# Designing a nanobody against the PpiC domain of PrsA 2

The target is the PpiC domain of foldase protein PrsA 2 from Streptococcus pyogenes serotype M3.

Target sequence: TPTMTAEIMQFEKEEDAKAALEAVKAEGADFAAIAKEKTIAADKKTTYTFDSGETTLPAEVVRAASGLKEGNRSEIITALDPATSKRTYHIIKVTK

Starting nanobody, numbered sequentially along the chain: QVQLQESGGGLVAAGGSLRLSCAASGNISNRFIMGWYRQAPGKERELVASILNEDLIYYADSVKGRFTISRDNAKNTVYLAMASLKPEDTAVYYCAAVFPWLVANLDAPPEYYSYWGQGTQVTVSS

Here is the predicted structure of the unmutated complex.
Amino acid sequence: TPTMTAEIMQFEKEEDAKAALEAVKAEGADFAAIAKEKTIAADKKTTYTFDSGETTLPAEVVRAASGLKEGNRSEIITALDPATSKRTYHIIKVTK
Amino acid sequence: QVQLQESGGGLVAAGGSLRLSCAASGNISNRFIMGWYRQAPGKERELVASILNEDLIYYADSVKGRFTISRDNAKNTVYLAMASLKPEDTAVYYCAAVFPWLVANLDAPPEYYSYWGQGTQVTVSS
Repeated sequence: TPTMTAEIMQFEKEEDAKAALEAVKAEGADFAAIAKEKTIAADKKTTYTFDSGETTLPAEVVRAASGLKEGNRSEIITALDPATSKRTYHIIKVTK
Repeated sequence: QVQLQESGGGLVAAGGSLRLSCAASGNISNRFIMGWYRQAPGKERELVASILNEDLIYYADSVKGRFTISRDNAKNTVYLAMASLKPEDTAVYYCAAVFPWLVANLDAPPEYYSYWGQGTQVTVSS
């Protein structure tokens, strides 16, 4: 499958994801800048290059990205870690 | 799934050294945060050290300067070099893994970690 590049924000709390979604919907919003500011990933990584076989991102995120065209942004994606039952919340924008 | 296997534990005199290894198998990526936890009898499991890469490493205060965590991505193996061992280091040592997107910090509580090894006993005699 083709490789894609996306900006990804990750949140532990749904309310934080909702606030970030509103921020990126604003006219002129810079998705990448907001992602760097708001993501909670421990490595602060926001740019991901992957294909449909990617295993280091939630399957829900990989699937959603595969259904988006370049330049498109997702709604809030909820991922479940089956090992811990922990939920995380994501917003993505496909850039390539 | 990720499978983790610890090795290198044993009995050692105080002041001695040991090197623990954690071999990972399955669909592991160099993007995992790998951690070493320990649990002494009657105590809660505590984080000793964790690593994503050479720029993102955490050590508990109780082991700073004595323990070194390192990672060999080509071998999918994480190491914990333990020097100047003390009786209070006696514990079962566990290797654990979590994706960076699941945690905010390298010092995350153990309930955030997705994969765990079975543990290796380290006993430090006085």

All structures and binding outcomes here are predictions from modeled interfaces, not measurements.

## Step 1: F99->M

F99->M, in the binder's CDR3, is predicted to be neutral for binding. Neither the aromatic ring nor the flexible thioether gives a reliable placement on the target, so there are no contacts to compare. The starting design remains the incumbent.

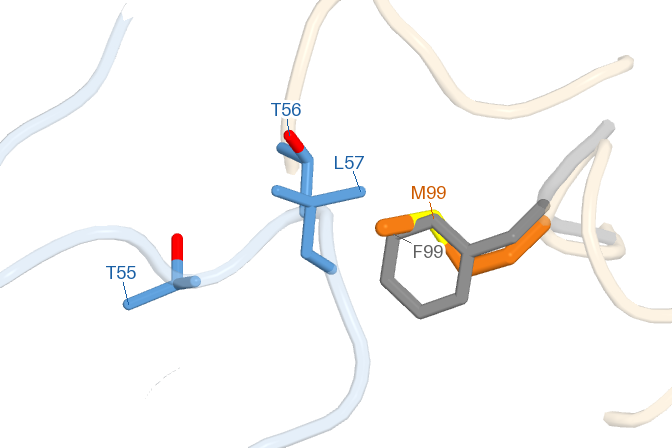
F99->M near target T55, T56 and L57, with the old side chain in gray, the new one in orange and target residues in blue. Dashes in these pictures mark polar contacts in a single prediction; the discussion ignores those that don't recur across predictions.

## Step 2: L52->F, F99->Y, L102->P, N105->K

The variant with L52->F in CDR2 and F99->Y, L102->P and N105->K in CDR3 should bind less tightly than the incumbent. Proline restricts the backbone and lysine adds charge, but neither design docks convincingly, so contacts cannot explain the decline. None of these is kept.

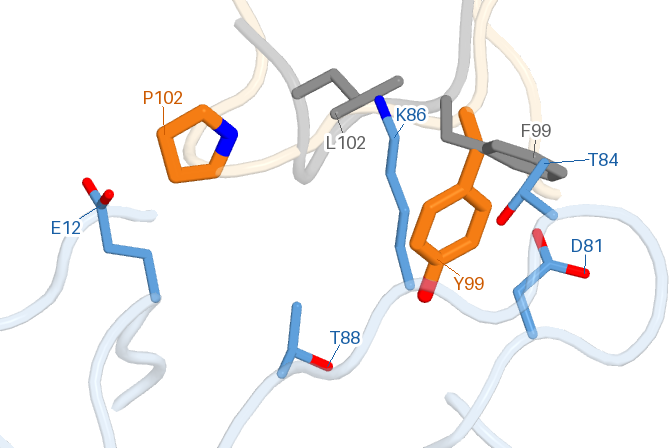
L102->P and F99->Y near target E12, D81, T84, K86 and T88, with the old binder laid onto the new pose.

## Step 3: I33->V, L102->D, L106->M, S114->K

With I33->V in CDR1 and L102->D, L106->M and S114->K in CDR3, the binder is expected to grip less tightly. Two conservative hydrophobic swaps accompany two new charges. The placement is still uncertain and the cause unclear, so the starting design stays.

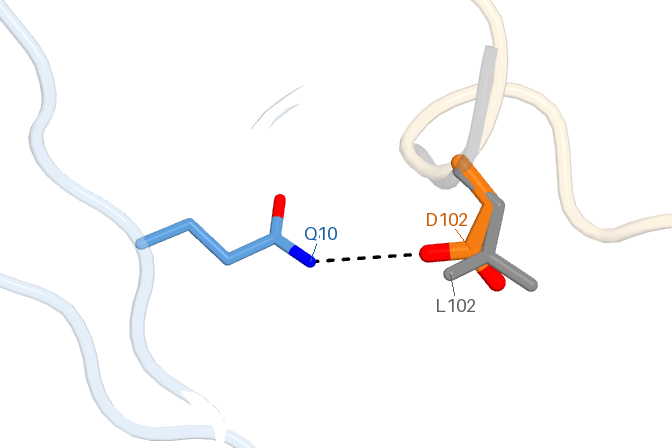
L102->D near target Q10, with the old binder laid onto the new pose.

## Step 4: L102->F, A104->S

L102->F and A104->S, both in CDR3, are predicted to stabilize binding greatly. Where the incumbent has no defined interface, this variant settles into place. Binder F102 lies against the target strand at A79, L80 and D81, and binder S104 rests against I40 in a target loop.

A broad, rigid ring plausibly covers that strand better than a branched leucine, while serine adds a hydroxyl with little bulk. This step alone cannot divide the credit. The variant becomes the incumbent.

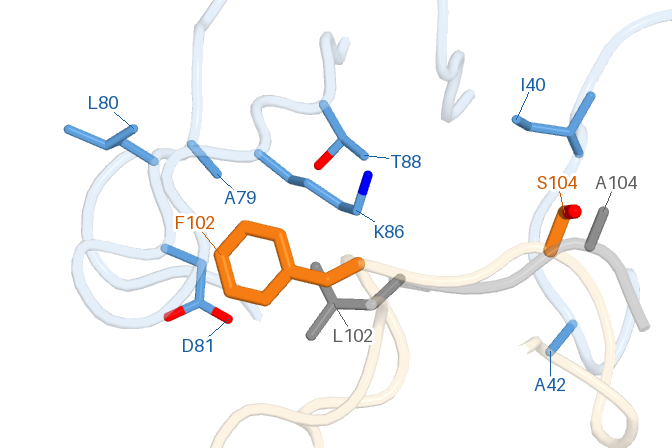
L102->F and A104->S among target I40, A42, A79, L80, D81, K86 and T88.

## Step 5: I33->M, W101->S

The I33->M, W101->S variant should bind far less tightly, and its position on the target becomes uncertain. In the incumbent, binder I33 only grazes target A42. Binder W101 does much more, hydrogen-bonding through its backbone to target Q10 and T88 and packing against the loop at T56, L57 and P58.

Serine could still offer those backbone bonds, but it cannot replace the indole's surface. That is the likelier cause, though the pair is not separated. Both are discarded.

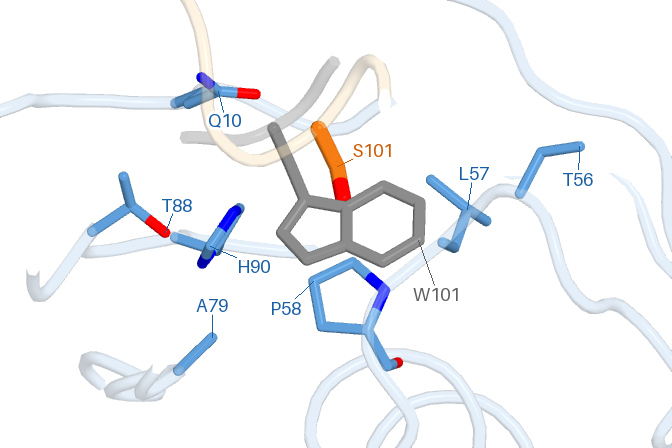
W101->S among target Q10, T56, L57, P58, A79, T88 and H90.

## Step 6: L52->I, F102->M

With L52->I and F102->M, the predicted grip is far weaker. Binder L52 in CDR2 had leaned on target D43, and F102 had covered A79 to D81; now there is no dependable docking. Both replacements are hydrophobic, which suggests that shape matters at one site or both: isoleucine branches closer to the backbone, and methionine lacks a flat face. The incumbent stands.

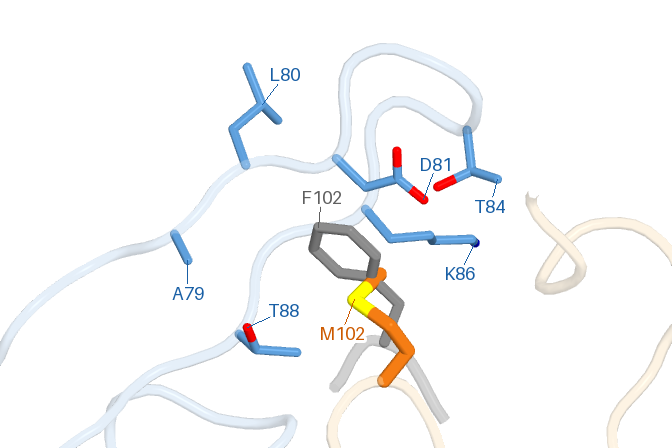
F102->M beside target A79, L80, D81, T84, K86 and T88.

## Step 7: P100->N, S114->G

P100->N and S114->G in CDR3 are predicted to destabilize binding. Binder position 100 skims target Q10 as either residue. Glycine at 114, however, gives up the serine's hydrogen bond to target D81 and merely brushes A83 and T84.

Contacts shift elsewhere too. Binder F99 moves against target T56, L57 and P58, while W101 loses T56 and CDR1 residue R31 stops packing against T55. The missing hydroxyl and a looser loop could both contribute. Neither substitution is kept.

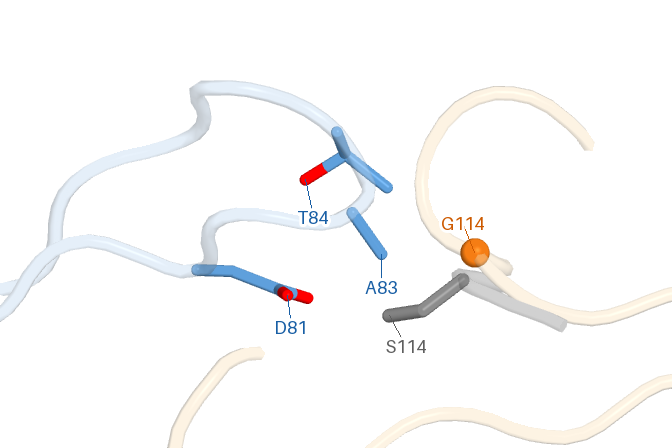
S114->G near target D81, A83 and T84.

## Step 8: N30->S, F99->Y, D107->N, E111->D

The variant with N30->S in CDR1 and F99->Y, D107->N and E111->D in CDR3 should bind more tightly than the incumbent. Binder positions 30, 99 and 107 make no lasting target contact before or after. At 111, glutamate only grazed target T84 and K86, whereas aspartate forms a salt bridge with K86.

The shorter side chain may position its carboxylate better, offsetting the loss of binder R31's hydrogen bond to the backbone of target T55. That remains an inference, since the substitutions arrive together. All four pass into the new incumbent.

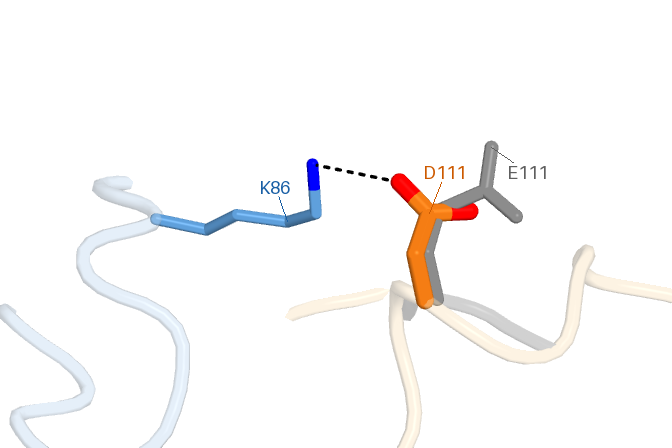
E111->D beside target K86.

## Step 9: P100->G

The P100->G binder is expected to grip far less tightly, and it no longer docks reliably. Binder P100 makes only a glancing contact with target Q10, too little to explain the loss. More likely, its ring restrains the backbone leading into W101 and F102. Asparagine retained a defined pose in step 7, so proline is not strictly required for docking, but glycine may allow too much freedom. P100 stays.

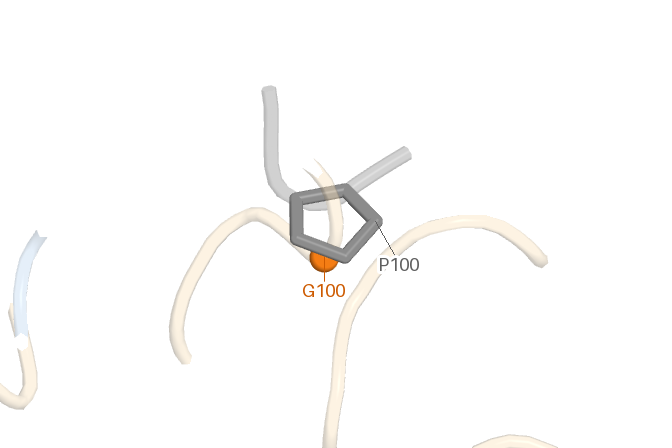
P100->G, with no target residue close enough to be drawn.

## Step 10: W101->Y, F102->V, Y113->N, S114->N

W101->Y, F102->V, Y113->N and S114->N, all in CDR3, are predicted to destabilize binding severely, and the model cannot place the variant with confidence. The first two shrink the side chains lying against target T56 to P58 and A79 to D81. The others alter a light contact with target T84 and the hydrogen-bond partner of D81. With so much disturbed, no single cause can be assigned. The incumbent is unchanged.

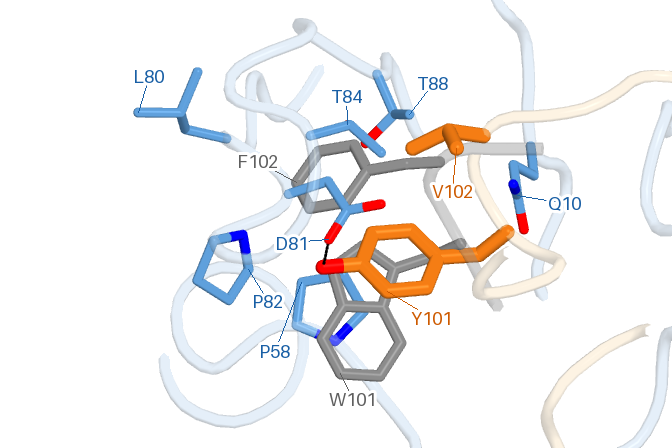
W101->Y and F102->V among target Q10, P58, L80, D81, P82, T84 and T88.

## Step 11: F102->G, S104->N

The F102->G, S104->N variant should bind far less tightly, and it has no trustworthy placement. Glycine removes the whole side chain that covered target A79, L80 and D81. Asparagine puts a larger polar group where serine fitted against the hydrophobic target I40. Either could be costly, and both are dropped.

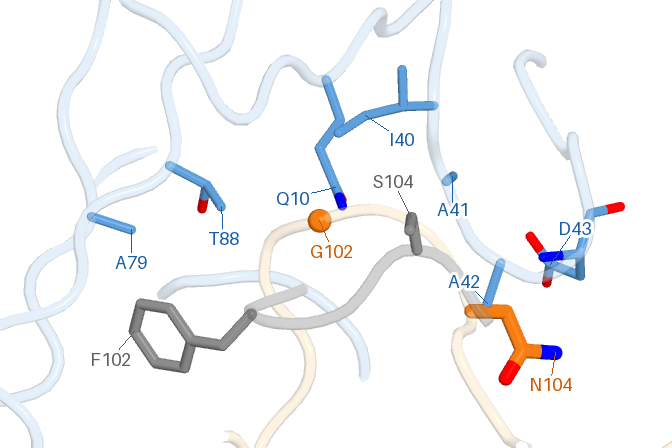
F102->G and S104->N near target Q10, I40, A41, A42, D43, A79 and T88, with the variant laid onto the earlier design's pose.

## Step 12: R31->W, F102->K, N105->T, D111->E

With R31->W, F102->K, N105->T and D111->E, the modeled grip is far weaker and the docking is unresolved. In the incumbent, binder R31 rests against target T55, N105 brushes A42 and D111 pairs with K86.

Lysine at 102 might seem a match for target D81, but a flexible, charged chain is probably a poor cover for A79 and L80. Glutamate also restores the residue that lacked the salt bridge before step 8. The effects cannot be untangled, and nothing carries forward.

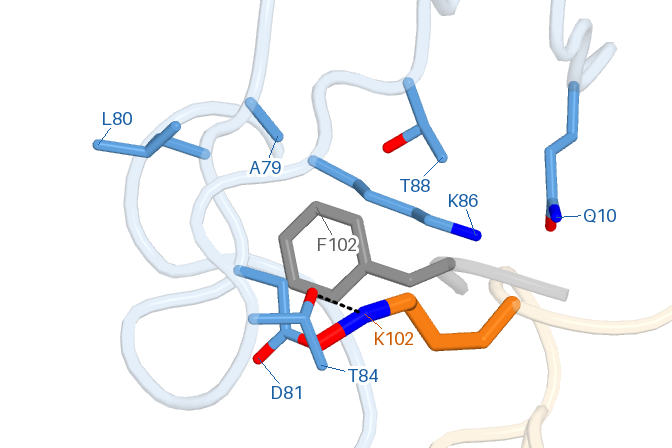
F102->K among target Q10, A79, L80, D81, T84, K86 and T88.

## Step 13: L56->F, L106->I

L56->F in CDR2 and L106->I in CDR3 are predicted to destabilize binding greatly. Yet binder position 56 still lies against target D43, and 106 still just reaches A42, so the contacts do not explain the loss. A bulky ring beside a carboxylate, or a beta-branched residue within the loop, may fit poorly. Both leucines stay.

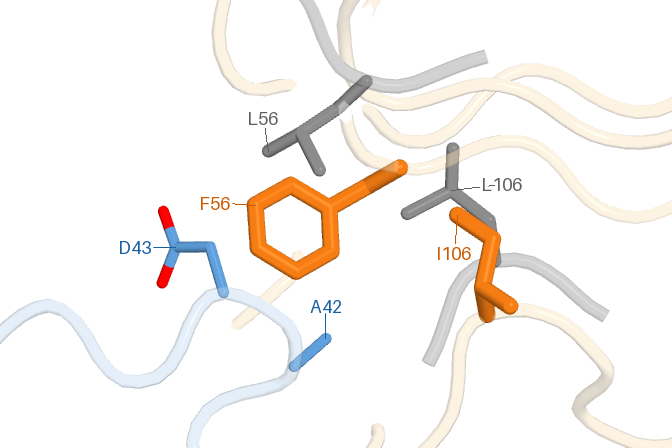
L56->F and L106->I near target A42 and D43.

## Step 14: V103->Y, S104->V, N105->S, Y112->D

The variant with V103->Y, S104->V, N105->S and Y112->D in CDR3 should bind far less tightly, and no convincing complex forms in the model. Binder residues 103 to 105 had run past target I40 and A42, with V103 also brushing Q10. Extra bulk at 103 and 104 may crowd this surface.

Binder Y112 had hydrogen-bonded to target E12 and packed against K86. Aspartate lacks that reach and ring, and could be repelled by E12. Any of these may contribute, and the set is discarded.

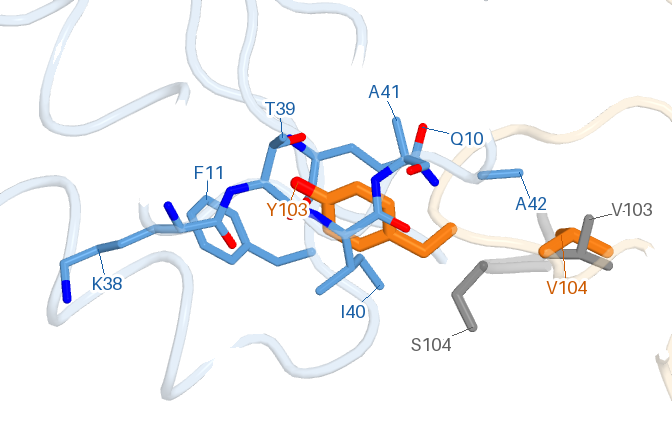
V103->Y and S104->V near target Q10, F11, K38, T39, I40, A41 and A42, with the variant laid onto the earlier design's pose.

## Step 15: I33->T

The I33->T binder is predicted to grip more tightly. Neither residue at this CDR1 position holds a persistent target contact, so the gain has no direct explanation at the interface. Threonine keeps the beta branch while being smaller and more polar, which may help the neighboring binder loops settle. This variant becomes the incumbent.

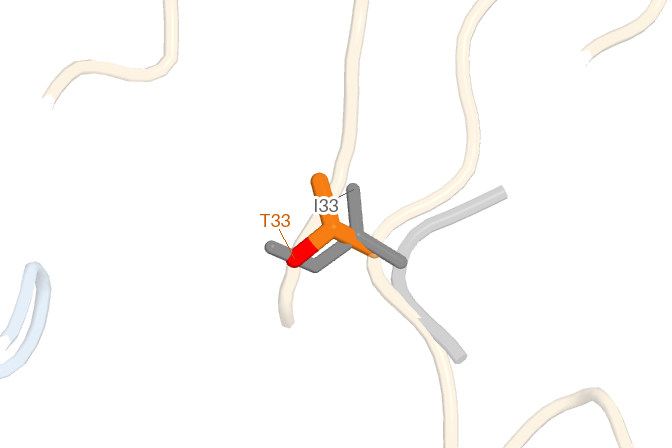
I33->T, with no target residue near enough to be shown.

## Step 16: F102->L

F102->L is predicted to destabilize binding greatly. The packing against target A79, L80 and D81 gives way to an uncertain placement, even with binder S104 and the later gains present.

This single reversion isolates the phenylalanine and shows that the modeled complex depends on it, though it leaves the contribution of S104 open. Leucine is also hydrophobic, so the ring's size and flatness probably matter, consistent with the other replacements at 102. F102 stays.

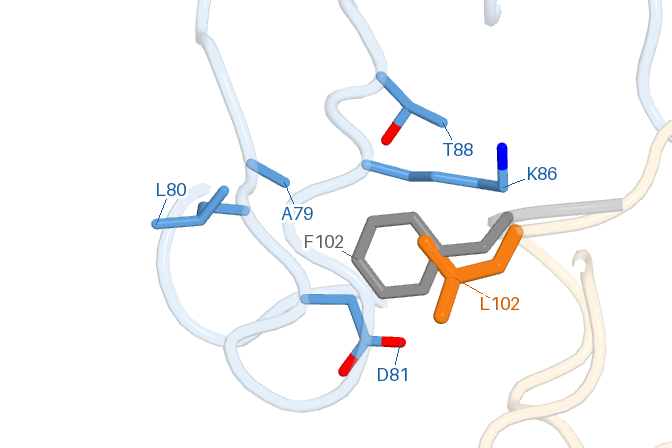
F102->L beside target A79, L80, D81, K86 and T88.

## Step 17: Y113->E

The Y113->E variant should bind far less tightly, and its docking becomes unreliable. Binder Y113 only brushes target T84, so lost contact is an incomplete explanation. Glutamate may bring negative charge too close to target D81, or the tyrosine may support the conformation of CDR3. The latter would also fit the asparagine variant in step 10. Y113 stays.

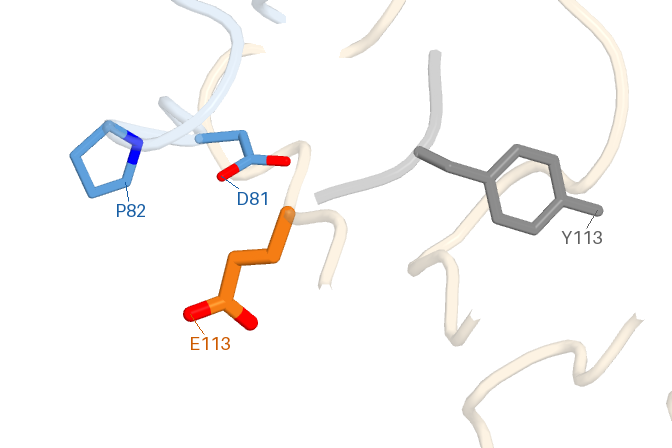
Y113->E near target D81 and P82, with the variant laid onto the earlier design's pose.

## What this target wants from a binder

The best design is the incumbent from step 15, carrying N30->S, I33->T, F99->Y, L102->F, A104->S, D107->N and E111->D. It has a confidently modeled interface and is predicted to bind far better than the start.

Final sequence: QVQLQESGGGLVAAGGSLRLSCAASGNISSRFTMGWYRQAPGKERELVASILNEDLIYYADSVKGRFTISRDNAKNTVYLAMASLKPEDTAVYYCAAVYPWFVSNLNAPPDYYSYWGQGTQVTVSS

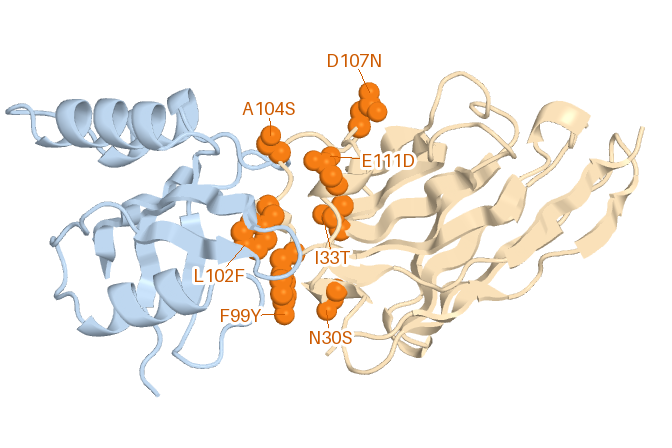
The whole final complex, with the target in pale blue, the binder in pale orange and side chains that differ from the start as orange spheres.

The predictions favor an interface built on two adjacent aromatics in CDR3. Binder F102, the best-supported requirement, covers the target strand at A79 to D81. Binder W101 lies against target T56 to P58, with its backbone bonded to Q10 and T88. Proline at 100 and tyrosine at 113 are also favored, possibly for shaping the loop.

Around this core, the preferred binder has a small residue at 104 against target I40, aspartate at 111 for K86, tyrosine at 112 for E12 and K86, and serine at 114 for D81. Binder L52 and L56 rest against target D43, and R31 against T55. These preferences are less certain because they were only changed in combination. Threonine at binder 33 improves predicted binding without a steady contact of its own.

The predictions argue most directly against leucine at binder 102, glycine at 100 and glutamate at 113. Combined substitutions also caution against shrinking W101, using any non-aromatic residue at 102, or adding bulk at 56, 103 or 104.